# Design review: a nanobody against a DUF6985 protein

The starting design is a 124-residue nanobody (VHH) set against a DUF6985 domain-containing protein from Crocinitomicaceae. The structures and binding outcomes described here are all computed, and none comes from an assay.

Target sequence: MQQINTPTIGTLTQNEKFQEWWRSAAINIPFVGMDLPVTFMDFIPENDALFLKEAEEAIQSFMNLESTYKFQIAEHVMANFKEVASYLGEEGIPKEMKNVNLLSIWNFVYPTEIFMSRRHKADKDVYLILACECEWEKEHGLQFVFRQGRKLTRVSDQDGHLTNADAFDIPDSEDKLLRDF

Starting design: DVQLVESGGGLVHPGGSLRLSCAASGRSDSLFMVGWFRQAPGKDREFVAAIILANGSTYYADSVQGRFTISRDNDKNSVYLQMNSLKPEDTAVYYCAAWLMKDLPDDFNKPNYWGRGTQVTVSS

Predicted structure:
Amino acid sequence: MQQINTPTIGTLTQNEKFQEWWRSAAINIPFVGMDLPVTFMDFIPENDALFLKEAEEAIQSFMNLESTYKFQIAEHVMANFKEVASYLGEEGIPKEMKNVNLLSIWNFVYPTEIFMSRRHKADKDVYLILACECEWEKEHGLQFVFRQGRKLTRVSDQDGHLTNADAFDIPDSEDKLLRDF
Amino acid sequence: DVQLVESGGGLVHPGGSLRLSCAASGRSDSLFMVGWFRQAPGKDREFVAAIILANGSTYYADSVQGRFTISRDNDKNSVYLQMNSLKPEDTAVYYCAAWLMKDLPDDFNKPNYWGRGTQVTVSS
């Protein structure tokens, strides 16, 4: 069982079974306003000399996001809620969310952890996944994905896809969130 | 709301091969990882192999490394375990299992969904 030390994320411990997985203690994430653990999902130090540097840059960018950025991404959160609600019907919508709006929707999103992974095709950048529980999809949860920790690329169930391009098997140029990076 | 159905088990001689299949249905497009556990009589269930659906990364128990290969089809509806060079020690009920990304780093031995299992018997 190995450990690595990094300036911002701190000490990460290698998983005994999945040796490419490394996990930190909870660290303060100013943008989110809480302490969250960080997990690397595909890191082999001998194979990727730049991953630690890029992951550190990504977490620093994420920590430095203005708190008002939440309002810029709130429309994507609402779109996810409305899509799920369309499958549930009115009876399946939580009572507390009947009058939810772009300000109040964040009251129903509960961040739990951060994952970091390299996109294995196209740009091959490090992406940051903010994993959350949410009131409208308790089984499959919610993820927000940020390219290099700073640009939203996907809001979805926690399926681990880093971009809509990958999830829907379309070119990056057709991915509205990704193409403006 | 995810169902997992295994197939492909059976009886085989030592040194032989089998291919197990796991078909996922329901809300299966939200699954993060799919894999296999096995349980021999009187023993604890043990991890065998897993694949992350989004990127194809694979993981294997030491006891099967190099002999078993986990894979997925192109549309990610099915996951396969190709088992080569089978030994009597591989005799077990094999269970398909699936994980949501939530809580995954804490306990890889607690998948969110299980199949009913398929028997693999390696015997002369």

Numbering runs sequentially along each chain, without an antibody scheme. The binder's CDR1 meets an acidic patch, where Arg27 forms salt bridges with target Glu137 and Asp157. From CDR3, Met101 rests on the target's strands around Phe115 and Ile129. Binder Phe32, Phe47, Tyr59, Leu104 and Phe108 gather around a target loop bearing Phe18 and Trp21.

Each round places mutations in the template, the best design so far, and is judged against it. Mutated residues always belong to the binder.

## 1. Asn55Tyr/Ser57Gly

In CDR2, Asn55 lies against target His120, which Ser57 only grazes. Asn55Tyr/Ser57Gly has a roughly neutral influence on predicted binding, and the starting design remains the template.

Tyr55 keeps His120 and reaches target Asp42, while Gly57 makes no lasting contact. Elsewhere, gains and losses may cancel: binder Pro105 picks up target Trp21, for instance, but Lys102 loses its backbone hydrogen bond to target Gln158.

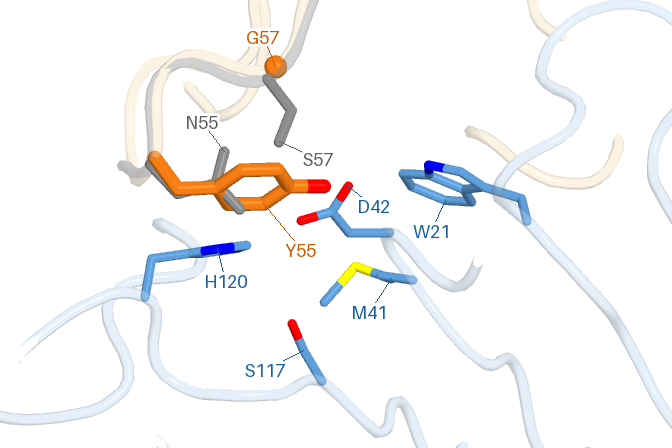
Asn55Tyr/Ser57Gly near target Asp42 and His120, with old side chains in gray, new ones in orange and target residues in blue. Throughout, dashed lines are the polar contacts of just the one model drawn; only those that persist from model to model count as bonds in the text.

## 2. Met33Tyr/Asp103Arg/Asn109Trp/Tyr113Asn

Met33 in CDR1 touches target Phe18. In CDR3, Asp103 has no regular partner, Asn109 hydrogen-bonds to target Lys17, and Tyr113 both leans on and hydrogen-bonds to target Glu139. The combination appears highly detrimental to predicted binding and is dropped.

The variant cannot be placed reliably. Crowding by the new aromatic rings or a shorter reach at 113 could be responsible.

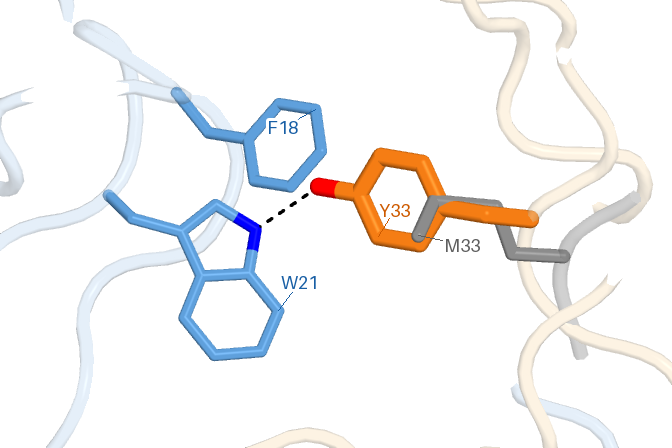
Met33Tyr beside target Phe18 and Trp21.

## 3. Met101Val/Phe108Val

Met101 contacts target Phe115, Ile129, Gln143 and Gln158, while Phe108 sits against target Asn15, Phe18 and Trp21. As a result of these two CDR3 mutations, much predicted affinity is lost, and the template stands.

No dependable pose emerges. Valine is hydrophobic but short and branched near the backbone, so it probably cannot fill the space of one or both larger residues.

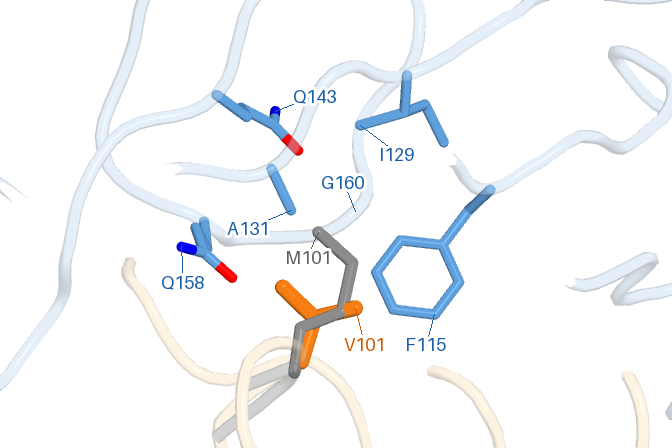
Met101Val among target Phe115, Ile129, Gln143 and Gln158.

## 4. Phe32Asp/Asn55Ser/Leu104Phe/Phe108Gly

Phe32 in CDR1 spans target Trp21, Met41 and Gly160, and Asn55 meets target His120. Leu104 touches target Trp21, as does Phe108, which also covers Asn15 and Phe18. Against the template, the computed outcome is a large loss, and nothing is kept.

The binder's position becomes uncertain. Removing the rings at 32 and 108, and putting a charge on a largely nonpolar surface, are plausible causes. The effects of Ser55 and Phe104 cannot be separated from these.

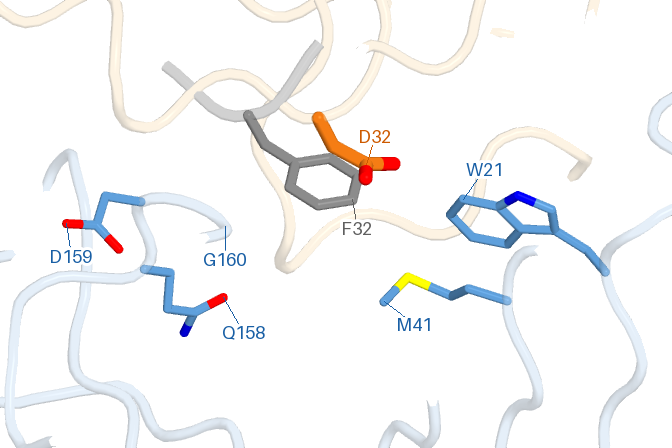
Phe32Asp near target Trp21, Met41 and Gly160.

## 5. Tyr59Trp/Tyr113Arg

Tyr59, in CDR2, rests on target Phe18 and Trp21 and hydrogen-bonds to the latter. Tyr113 engages target Glu139. The binder with both replaced is predicted to underperform the template badly and is set aside.

There is no trustworthy pose to inspect. Tryptophan is bulkier than tyrosine and lacks its hydroxyl, which may spoil the fit at 59. Arginine could in principle pair with Glu139, but any such benefit does not rescue the variant.

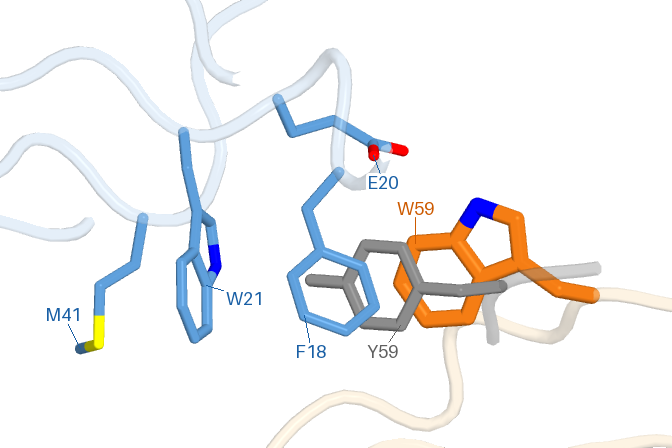
Tyr59Trp beside target Phe18, Glu20 and Trp21.

## 6. Met33Ala/Pro105Glu

Met33 contacts target Phe18, and Pro105 in CDR3 lies against target Arg23 and Phe115. Met33Ala/Pro105Glu favors predicted binding and becomes the template.

The new side chains explain little: Ala33 has no consistent contact, and Glu105 only brushes target Trp21. Nearby, binder Leu100 gains target His140, and Lys102 settles against target Gln158 and hydrogen-bonds to the backbone of target Lys138. Binder Phe32 loses Trp21, and Phe47 leaves Lys17 and Phe18. Removing methionine's bulk or proline's backbone constraint may let the loops reseat.

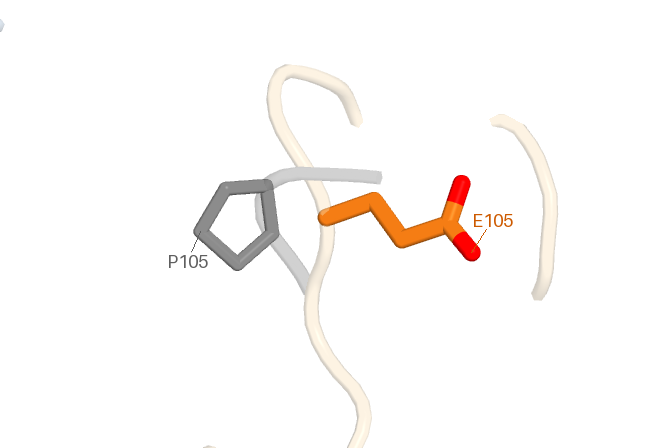
Pro105Glu, with the earlier binder superposed on the variant's pose and no target residue near enough to be drawn.

## 7. Leu31Phe/Phe108Leu

Leu31 in CDR1 skims target Asp159, and Phe108 now rests mainly on target Phe18. This pair appears strongly detrimental to modelled binding and is not kept.

Phe31 stays marginal and Leu108 still meets Phe18. Binder Phe32 regains target Trp21, while Lys102 slips off target Gln158. These modest shifts hardly explain so large a drop, though leucine may be a poor substitute for a flat ring against an aromatic partner.

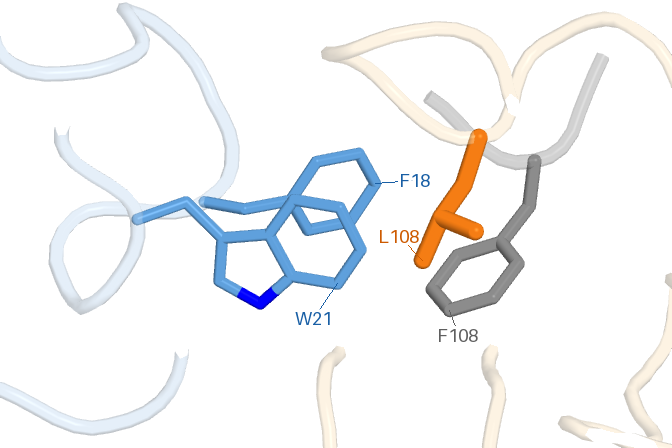
Phe108Leu next to target Phe18 and Trp21.

## 8. Asn55Asp/Tyr59Met/Asp106Ser/Asp107Thr

Asn55 lightly touches target Asp42. Tyr59 contacts target Phe18 and Glu20 and hydrogen-bonds to Trp21. In CDR3, Asp106 has a backbone hydrogen bond with target Asn15, and Asp107 grazes target Lys17 and Phe18. With these mutations, predicted affinity falls steeply, so the template is unchanged.

Asp55 puts a negative charge close to Asp42, and Met59 retains only Phe18. Ser106 and Thr107 find no stable partners, and binder Lys102 loses target Glu139 and Gln158. Charge repulsion and the missing tyrosine hydrogen bond are both credible contributors.

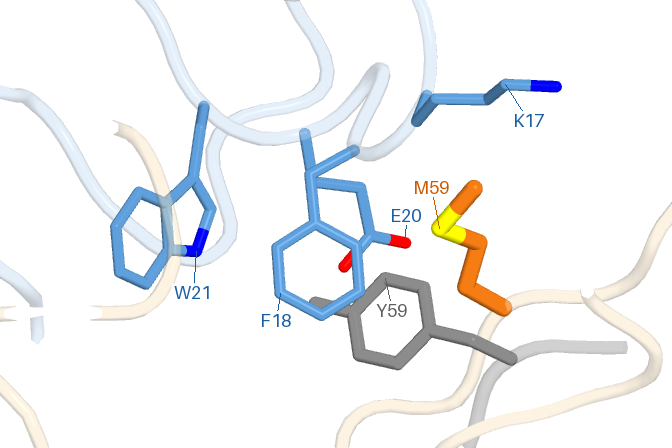
Tyr59Met near target Phe18, Glu20 and Trp21.

## 9. Asp29Ser/Asp106Lys/Phe108Trp/Asn109Asp

Asp29 in CDR1 and Asn109 make glancing contact with target Asp159 and Lys17, respectively. Asp106 has its backbone bond to target Asn15, and Phe108 lies on target Phe18. The predicted outcome is about a wash, and the template stays.

Trp108 covers both Phe18 and Trp21, Asp109 forms a salt bridge with Lys17, and Ser29 remains peripheral. Lys106, however, comes near the like charge of target Arg23, with no salt bridge to compensate. That may offset the added contacts.

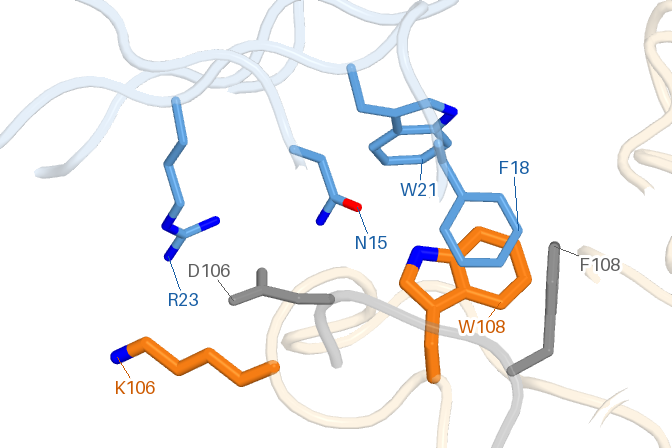
Asp106Lys and Phe108Trp with target Asn15, Phe18, Trp21 and Arg23.

## 10. Leu31Met/Phe32Thr/Ala54Arg/Ser57Arg

Phe32 contacts target Met41 and Gly160, and Ala54 in CDR2 sits against target Gly160 and His161. Leu31 and Ser57 just reach target Asp159 and Asp42, respectively. The mutated binder falls far short of the template in predicted binding and is discarded.

Its placement is unreliable. Threonine offers much less nonpolar surface than phenylalanine, and arginine may be too large for position 54, but neither effect is isolated.

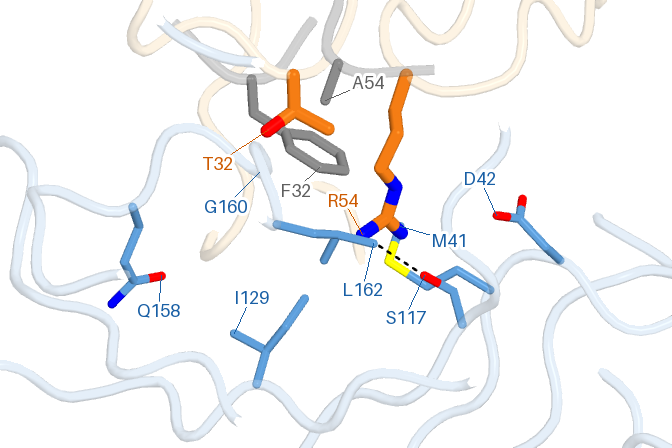
Ala54Arg and Phe32Thr near target Met41, Asp42 and Gly160.

## 11. Glu105Leu

Glu105 has only a faint contact with target Trp21. Glu105Leu disfavors predicted binding, so glutamate stays.

Leu105 does lie against target Trp21 and Thr39, and binder Asp106 gains a salt bridge with target Arg23. However, binder Met101 loses target Ile129, and Lys102 loses target Glu139 and Gln158. Better local packing may come at the cost of how the rest of CDR3 sits.

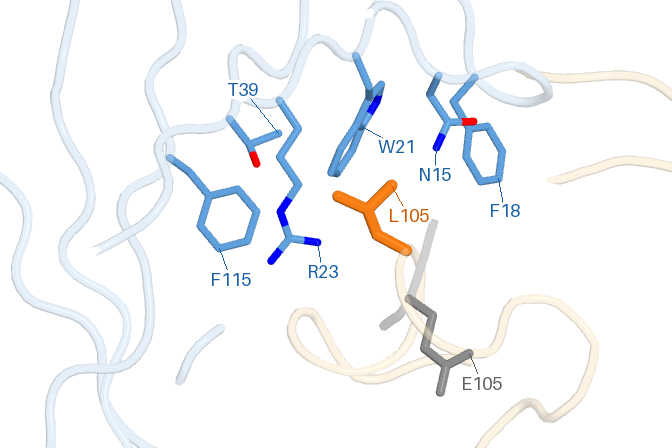
Glu105Leu near target Trp21, Arg23 and Thr39.

## 12. Arg27Phe/Tyr59Asp/Asp106Gly/Phe108Ile

Arg27 pairs with target Glu137 and Asp157 and leans on His140. Tyr59 engages target Phe18, Glu20 and Trp21, Asp106 bonds through its backbone to target Asn15, and Phe108 meets target Phe18. The set appears very harmful to computed binding and is not adopted.

No reliable pose results. Phenylalanine cannot form Arg27's salt bridges, aspartate at 59 would bring a like charge toward Glu20, and isoleucine removes the ring at 108. Any of these could contribute.

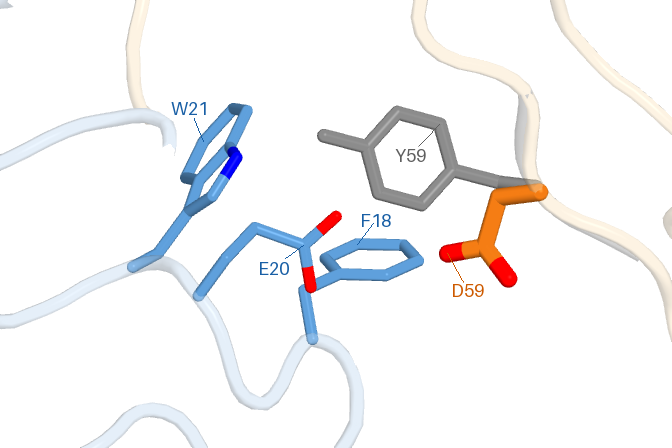
Tyr59Asp near target Phe18, Glu20 and Trp21, with the variant superposed on the earlier design's pose.

## 13. Ala54Met

Ala54 nestles against target Gly160 and His161. As a result of Ala54Met, predicted affinity is lost, and alanine is retained.

Met54 touches the same residues and finds no new partner. Binder Phe32 regains target Trp21, but the contacts show no clear cause for the loss. A small side chain probably suits this close approach to the target's backbone.

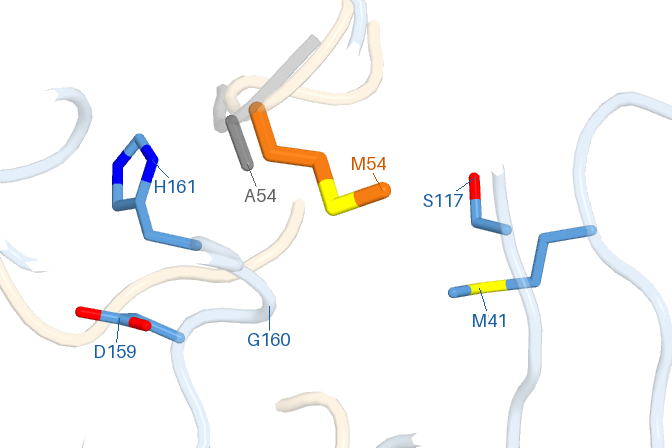
Ala54Met beside target Gly160 and His161.

## 14. Phe108Trp

Phe108 rests on target Phe18. The predicted outcome for Phe108Trp is a gain over the template, and it is carried forward.

Trp108 reaches both Phe18 and Trp21, and binder Phe32 again meets Trp21. That second contact also returns in several losing variants, so the broader indole ring is the likelier explanation. The result suggests that the accompanying mutations in round 9 masked a benefit.

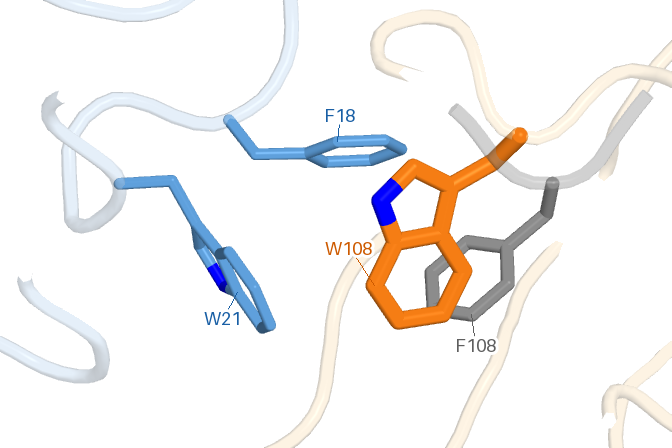
Phe108Trp against target Phe18 and Trp21.

## 15. Leu100Gly/Leu104Phe/Asp106Arg/Asp107Ser

All these positions lie in CDR3. Leu100 contacts target Glu139 and His140, and Leu104 contacts target Trp21. Asp106 has its backbone bond to target Asn15, while Asp107 brushes target Lys17 and Phe18. The variant is predicted to outbind the template and replaces it.

Phe104 spans Phe18 and Trp21. Arg106 is near target Arg23, as Lys106 was, but also forms a salt bridge with target Glu113. Binder Glu105 now hydrogen-bonds to Asn15. Gly100 and Ser107 make no sustained contact, and binder Lys102 gives up its hydrogen bonds to target Lys138 and Gln158. The added ring and salt bridge may outweigh these losses, though no single mutation can be credited.

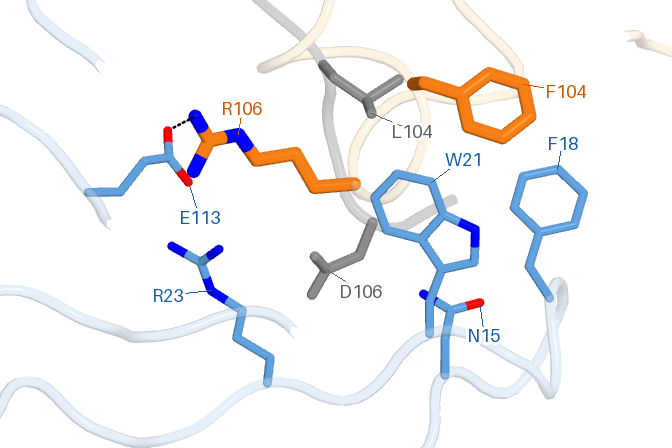
Asp106Arg and Leu104Phe with target Phe18, Trp21, Arg23 and Glu113.

## 16. Phe32Leu

Phe32 lies across target Trp21, Met41 and Gly160. Phe32Leu strongly disfavors predicted binding and is not retained.

Leu32 keeps only Met41, and the binder shifts. Binder Ala33 now meets Trp21, and Ala50 and Ile52 meet target Phe18. Meanwhile, Arg27 loses its salt bridge with target Glu137, and Ser30 loses target His140 and Asp157. The phenyl ring seems to hold CDR1 in register, a role that hydrophobicity alone does not fill.

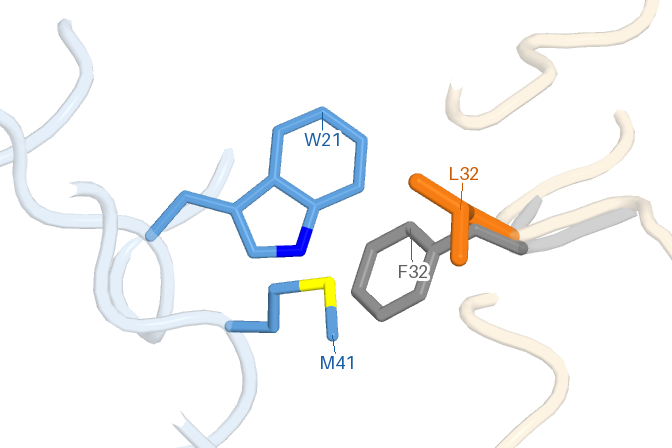
Phe32Leu near target Trp21 and Met41, with the earlier binder superposed on the variant's pose.

## The final design and what the target favors

The best design comes from round 15 and carries Met33Ala/Leu100Gly/Leu104Phe/Pro105Glu/Asp106Arg/Asp107Ser/Phe108Trp. It is predicted to bind far better than the starting design, with a confidently modelled interface.

Final design: DVQLVESGGGLVHPGGSLRLSCAASGRSDSLFAVGWFRQAPGKDREFVAAIILANGSTYYADSVQGRFTISRDNDKNSVYLQMNSLKPEDTAVYYCAAWGMKDFERSWNKPNYWGRGTQVTVSS

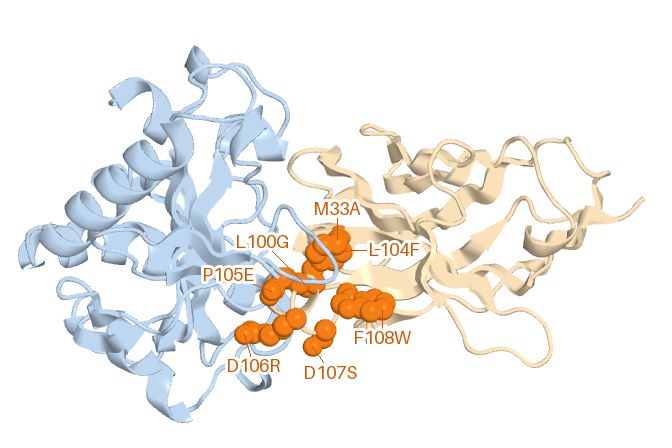
The whole final complex, with the target in pale blue, the binder in pale orange and side chains that differ from the start as orange spheres.

Above all, the predictions favor aromatic side chains around target Phe18 and Trp21. Single mutations support phenylalanine over leucine at binder position 32, and tryptophan over phenylalanine at 108. Binder Phe47, Tyr59 and Phe104 complete this cluster, although the evidence for them is less direct.

Elsewhere, the favored design keeps the long, nonpolar Met101 on target Phe115 and Ile129. Arg27 and Ser30 provide a positive charge and a hydrogen bond at the acidic patch of target Glu137 and Asp157, Tyr113 bonds to target Glu139, and Arg106 reaches target Glu113. None of these is tested alone. Single mutations do favor a small alanine over methionine at 54, and glutamate over leucine at 105.

The predictions argue against removing the ring at 32 or 108 and against adding bulk at 54. More tentatively, they disfavor replacing Tyr59, shortening Met101, or placing an unpaired like charge beside target Asp42 or Arg23.